# A minibinder for a Phlebotomus odorant binding protein

This site on an odorant binding protein from the sand fly Phlebotomus mixes several kinds of chemistry. The target's helices offer nonpolar L21, M60, I80 and L81 among polar neighbors, while a loop presents positively charged K65 and R66. An 84-residue binder must accommodate all of these at once.

Target sequence: MSKAVEKGVTYEQFLQNAKSLRKTCQPKHKVSDELADQLGKKNFPEDKNLKCYVKCFLEMAQTMKRGKINVEAAIRQIDILVPEHLRNDYKATVQACKDSFKGIKDNCEASYIFLKCSAEQNPSYEFP

Starting binder: NKFKDKKVREILAKYITRLAIIEASGSEKGDKEYDAIVPKVNDVLLENGLINYFGFIMELAFLYSKYPDEEEIEKKALDALEKA

Backbone model:
């Protein structure tokens, strides 16, 4: 507990981790830079590859798996990988959006709906 | 260079290997092990001032999931960590 300040990530480190996940998932799903950049601009085009890119990203971040949210795991990752001053926004977003994809069977679609909800609900939303 | 401690590299390579095998299986049975390993990766990275490399570790696990041989995956992971 005395080392909590040193164990927190900076905003730059948070972005570095997100960029690494993008680097992995983007080519796997054949998503162009232009298309991937739309998510950070809060634009959500109807593109199947982009939806599955989001699924890949969120699974690697341990936010979603198989179209379901493990809320406990997601909260744990936020406490480690999100800068302290942004954590409450991200935690509240998980709670607000955990049911946004209820009834959606396609896992790529479910992940996309969750991210779209996150973009609407999270005042600190970032998606590099 | 970033992962100078050989023991840290060996531990991370084993986790990378397990995550890659689980990813390749695509089986829901592996999800519990996956969820158990990620916090351990976080702990190792935090203890060594490397938490900004979490995404890199996950990248290696996903990249190497295409290889069928566990020993090959571990060797590739060790090499990648040494060269980072």
């Amino acid at each position: 507990m005395s080392k909590a300040v040193e164990k927190g990530v900076t905003y730059e480190q948070f972005l570095q981790n997100a960029k690494s996940l993008r680097k992995t998932c983007q080519p796997k799903h054949k998503v162009s830079d232009e298309l991937a950049d739309q998510l950070g601009k809060k634009n959500f085009p109807e593109d199947k590859n982009l939806k599955c890119y989001v699924k890949c990203f969120l699974e690697m971040a341990q936010t979603m798996k198989r179209g379901k949210i493990n809320v406990e795991a997601a909260i744990r990752q936020i406490d480690i990988l999100v800068p302290e001053h942004l954590r409450n926004d991200y935690k509240a977003t998980v709670q607000a959006c955990k049911d946004s994809f209820k009834g959606i069977k396609d896992n790529c679609e479910a992940s996309y709906i969750f991210l779209k909800c996150s973009a609407e609900q999270n005042p600190s939303y970032e998606f590099p | 260079n970033k992962f100078k401690d050989k023991k840290v590299r060996e531990i991370l390579a084993k986790y990378i290997t397990r995550l890659a095998i689980i990813e390749a299986s695509g089986s829901e049975k592996g999800d519990k092990e996956y969820d158990a390993i990620v916090p351990k990766v976080n702990d190792v990275l935090l203890e060594n001032g490397l938490i900004n490399y979490f995404g890199f570790i996950m990248e290696l696990a996903f990249l190497y999931s295409k290889y069928p041989d566990e020993e090959e995956i571990e060797k590739k992971a060790l090499d990648a960590l040494e060269k980072a």

All structures here are computed, and every effect on binding is a prediction drawn from them, not a measurement. Each step alters the parent sequence, meaning the best design so far. Substitutions always refer to the binder.

## The faces of binder helices 2 and 3

Step 1. Does D31->E/V38->Y/F54->L bring about stronger binding than that of the parent sequence?

Result: No, predicted binding weakens greatly. In the parent, D31 forms a salt bridge with target R66, V38 rests against target Q62 and F54 against target L81. The variant has no reliable pose, so the loss cannot be traced to one substitution.

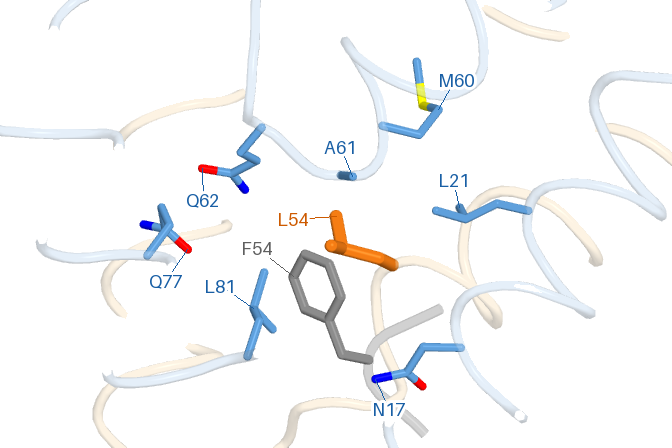
F54->L near target N17, Q62 and L81, with the old side chain gray, the new one orange and target residues blue. The close-ups each come from a single predicted structure, whose polar contacts are dashed; only those that persist from model to model count as bonds in the text.

Step 2. What is the best estimate for E28->M/N42->M/F62->Y: is binding strengthened, weakened or preserved?

Result: Greatly weakened, by this estimate. The parent's E28 leans on target R66, F62 lies on target T24 and M60, and N42 hydrogen-bonds to target Q77. Methionine is a poor replacement for that amide, but the variant's placement is too uncertain to confirm a cause.

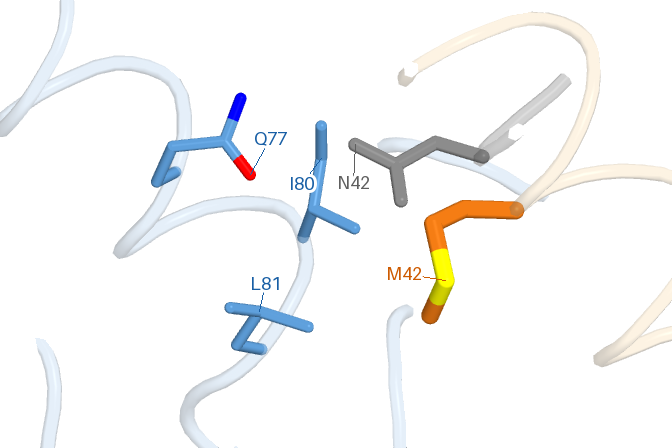
N42->M beside target Q77, I80 and L81.

Step 3. Does the E28->M/N42->L/F56->Y variant hold on to the target more tightly?

Result: Seemingly not; its predicted grip loosens sharply. F56 only grazes target S20 in the parent, while leucine at 42 cannot hydrogen-bond to target Q77. No dependable complex emerges, and E28->M is again a possible contributor.

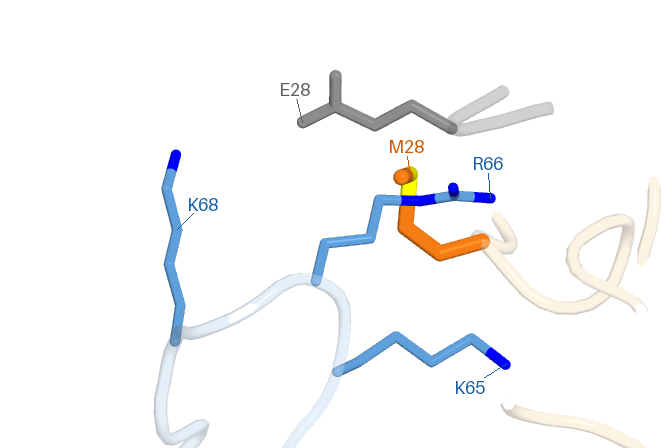
E28->M near target K65, R66 and K68, with the variant overlaid on the parent's pose.

Step 4. Does F54->L/M58->L/F62->Y give stronger binding than the parent sequence?

Result: No, modelled binding weakens. All these positions lie on helix 3, where the parent's M58 just brushes target L21 and M60. Trading the F54 ring for leucine may leave target L81 less covered, though the new pose is too doubtful to tell.

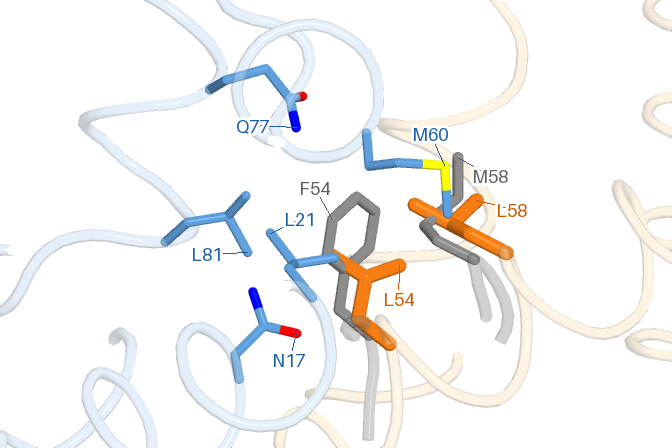
F54->L/M58->L near target L21, M60 and L81.

Step 5. Is N42->M/Y53->F likely to strengthen, weaken or preserve binding?

Result: It is expected to weaken it greatly. Y53 makes only glancing contact with target Q16 and N17, and the variant cannot be placed with confidence. Every nonpolar residue tried at 42 accompanies a large loss, which suggests that target Q77 needs a polar partner.

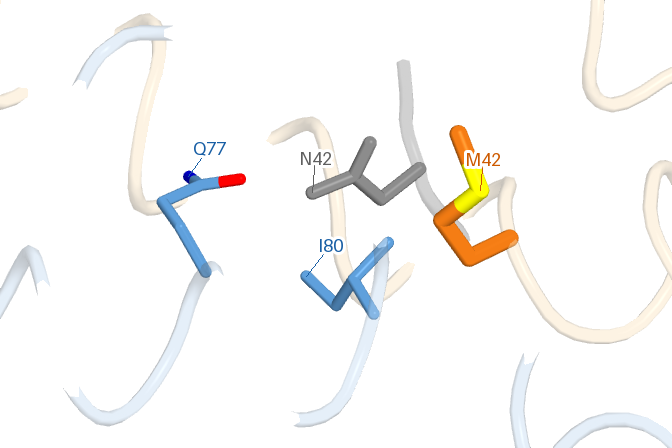
N42->M next to target Q77 and I80.

## Around target L21, T24 and M60

Step 6. Does the D35->E/E59->I variant hold the target more tightly?

Result: Seemingly yes, and by a wide predicted margin. Binder E59 forms a salt bridge with target K23; isoleucine gives that up and settles against target S20, L21, T24 and M60. E35 keeps a hydrogen bond to target N70 but loses the one to target Q62, which F54 now touches. Burying nonpolar surface at 59 plausibly outweighs the lost ion pair, although neither substitution is tested alone. Both enter the parent sequence.

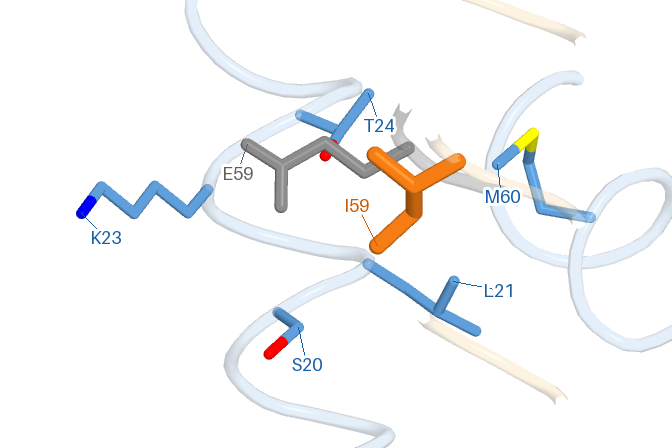
E59->I among target S20, L21, K23, T24 and M60.

Step 7. Does N42->Q/G55->I/F62->Y bring about stronger binding than that of the new parent sequence?

Result: Yes, much stronger binding is predicted. G55 has no steady contact in this parent, whereas I55 reaches target N17, L21 and L81. Q42 retains the hydrogen bond to target Q77, and Y62 touches the same target residues as F62: T24, K28, C56 and M60. E35 loses its bond to target N70.

Filling the space beside glycine is the likeliest source of the gain, though it is not isolated. The outcome also shows that Y62, present in steps 2 and 4, can be tolerated. All three substitutions are carried forward.

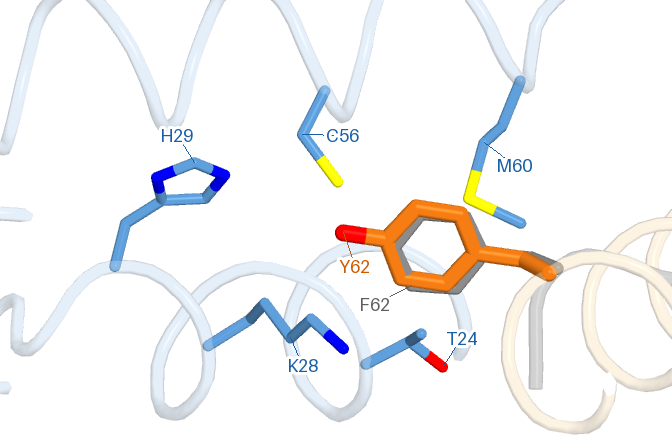
F62->Y beside target T24, K28, H29, C56 and M60.

## The charged loop and neighboring helices

Step 8. Would D5->N/Y34->K/L46->R strengthen, weaken or preserve binding?

Result: It roughly preserves it, by this estimate. Position 5 stays out of contact. R46 gains a salt bridge with target E6, but K34 brings a positive charge close to target K65, which tyrosine only skims. The effects may cancel, and the parent sequence stays.

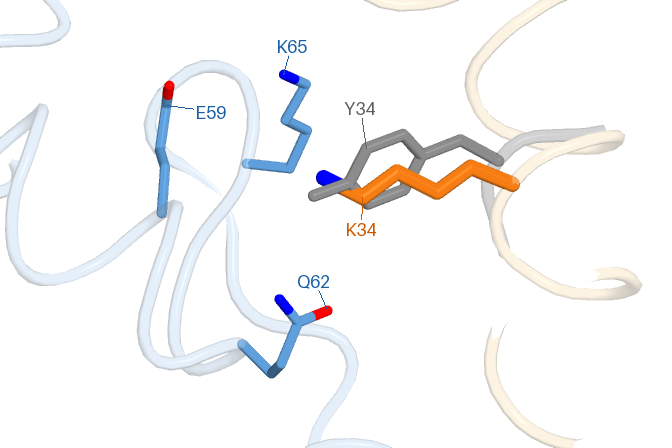
Y34->K near target E59, Q62 and K65.

Step 9. Does the S27->M/D31->P/I59->V variant grip the target more firmly?

Result: Seemingly not; its modelled grip is far looser. In the parent, the S27 backbone and the D31 side chain both engage target R66. Proline removes the charge and may distort helix 2, while valine offers less bulk at 59. Without a trustworthy pose, these remain possibilities.

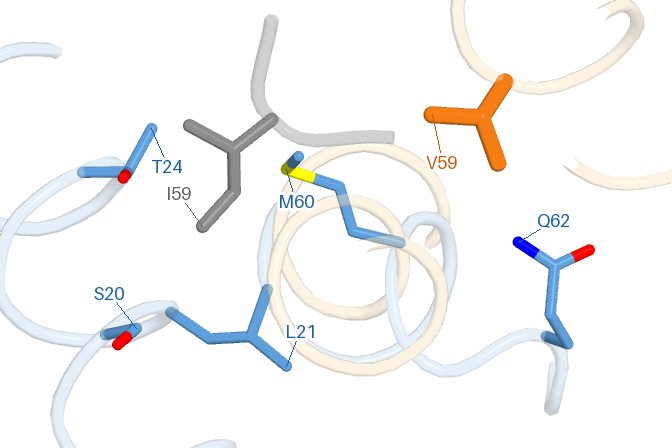
I59->V near target S20, L21, T24 and M60, with the variant overlaid on the parent's pose.

Step 10. Does N52->I/F54->L produce stronger binding than the parent sequence?

Result: No, computed binding weakens. I52 meets target Q13 just as asparagine does. L54, however, only grazes target Q62 and L81, where phenylalanine sits firmly, and binder E23 ends up near the like charge of target E59. The smaller side chain at 54 probably fills its space less well.

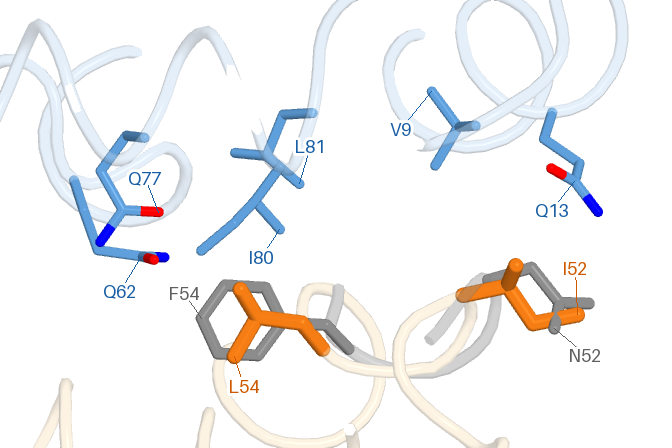
N52->I/F54->L near target Q13, Q62 and L81.

Step 11. What is the best estimate of how E23->D/D31->T/F54->I affects binding?

Result: It weakens it, by this estimate. D23 keeps the salt bridge to target K65, but T31 exchanges the one to target R66 for a hydrogen bond. I54 touches target Q62 and no longer L81, and Q42 switches its hydrogen bond from target Q77 to Q62. Any of these changes could contribute.

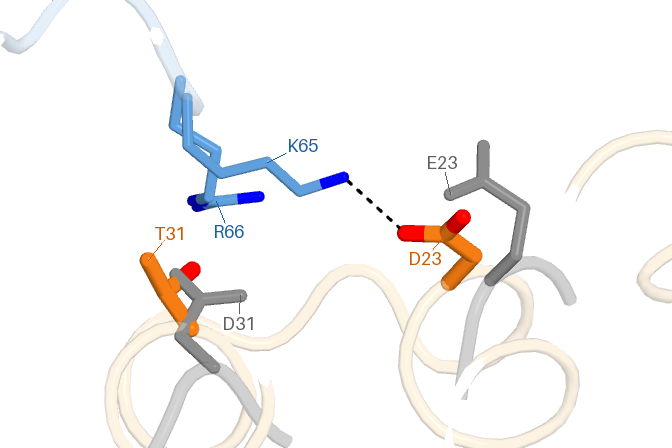
E23->D/D31->T beside target K65 and R66.

## Helix 3 and the edges of the site

Step 12. Does the Q42->N/I55->G/I59->Q variant hold on more tightly?

Result: Seemingly not; its predicted grip loosens a great deal. N42 still bonds to target Q77. G55 makes a backbone hydrogen bond to target N17 but leaves target L21 and L81, while Q59 retains only target T24, to which it hydrogen-bonds. The new polar bonds apparently cannot repay the lost nonpolar packing.

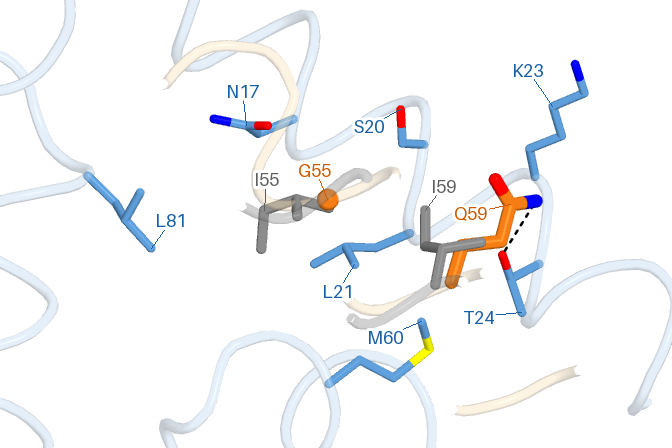
I55->G/I59->Q near target N17, L21, T24, M60 and L81.

Step 13. Does E23->S/I59->M bring about stronger binding than that of the parent sequence?

Result: No, binding is predicted to weaken greatly. S23 loses the salt bridge with target K65, and binder S27 and E28 release target R66. M59 keeps only target T24 of isoleucine's partners, so being nonpolar seems insufficient here. The two losses cannot be weighed separately.

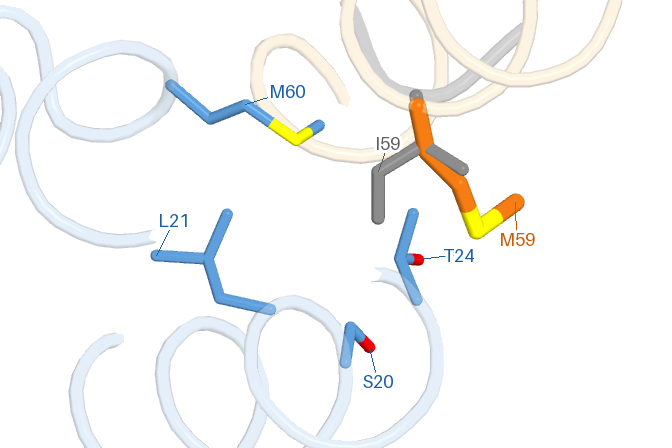
I59->M beside target S20, L21, T24 and M60.

Step 14. Is S27->L/N52->Y/F54->Y expected to strengthen, weaken or preserve binding?

Result: To weaken it greatly, by this estimate. L27 keeps the backbone bond to target R66, and Y52 adds target V9 to its contact with Q13. Y54 stays on target L81 but leaves Q62. The whole binder shifts, perhaps to fit the larger side chains; the individual contacts do not explain so large a loss.

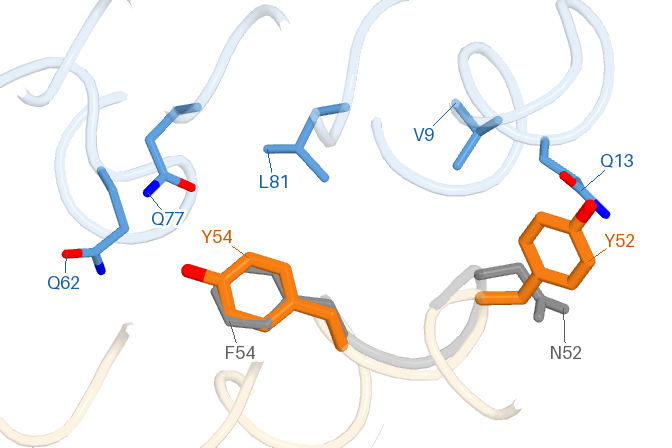
N52->Y/F54->Y near target V9, Q13, Q62 and L81.

Step 15. Does the E23->L/D31->E/I59->L variant hold the target more tightly?

Result: Seemingly not; its computed grip is much weaker. E31 preserves the salt bridge to target R66, but L23 cannot pair with target K65 and scarcely reaches it. L59 keeps target S20, T24 and M60 yet misses L21. Isoleucine's branching may fit better, although the lost charge at 23 clouds the comparison.

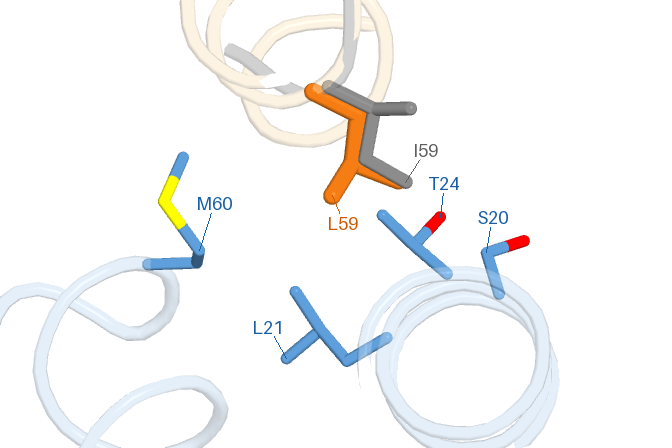
I59->L among target S20, L21, T24 and M60.

Step 16. Does E28->P/Y34->N/N52->H give stronger binding than the parent sequence?

Result: No, predicted binding falls steeply. In the parent, E28 rests on target R66, Y34 lightly touches the target around K65, and N52 meets target Q13. Proline could alter the backbone near R66, but no credible pose is available to show it.

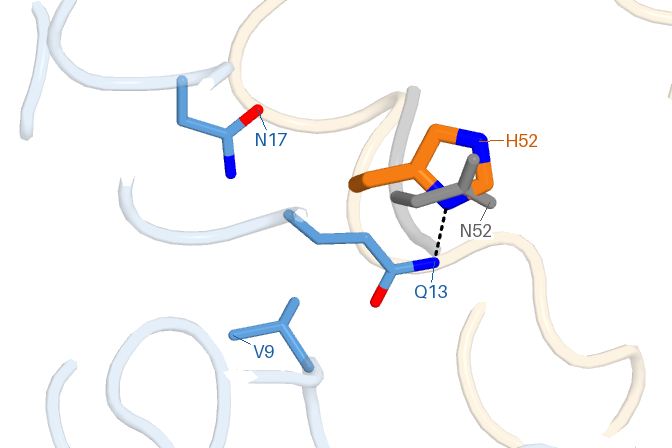
N52->H near target V9, Q13 and N17.

## What the target wants

The best design overall comes from step 7. It carries D35->E/N42->Q/G55->I/E59->I/F62->Y, has a confidently modelled interface, and is predicted to bind far better than the starting binder.

Final binder: NKFKDKKVREILAKYITRLAIIEASGSEKGDKEYEAIVPKVQDVLLENGLINYFIFIMILAYLYSKYPDEEEIEKKALDALEKA

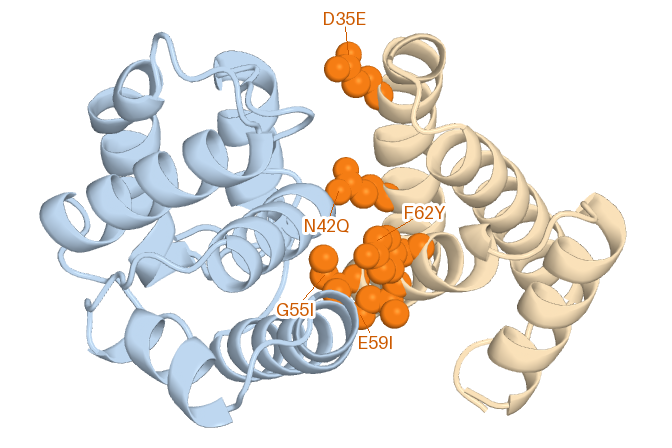
The final complex, with the target pale blue, the binder pale orange and side chains that differ from the start as orange spheres.

The predictions favor close nonpolar packing along binder helix 3. Isoleucines at 55 and 59 share target L21 and extend to target L81 and M60, respectively. Phenylalanine at 54 spans target Q62 and L81, an aromatic ring at 62 lies on target T24 and M60, and I51 rests on target I80.

Around this core, they favor an amide at 42 for target Q77, acidic side chains at 23 and 31 for target K65 and R66, and an undisturbed backbone at 26 and 27 to hydrogen-bond with R66.

They disfavor nonpolar residues at 42, glycine at 55, replacements for F54 or I59, removal of the charge at 23 or 31, and proline at 28 or 31. Because every substitution is tested alongside others, these preferences are inferences, best supported where several variants agree.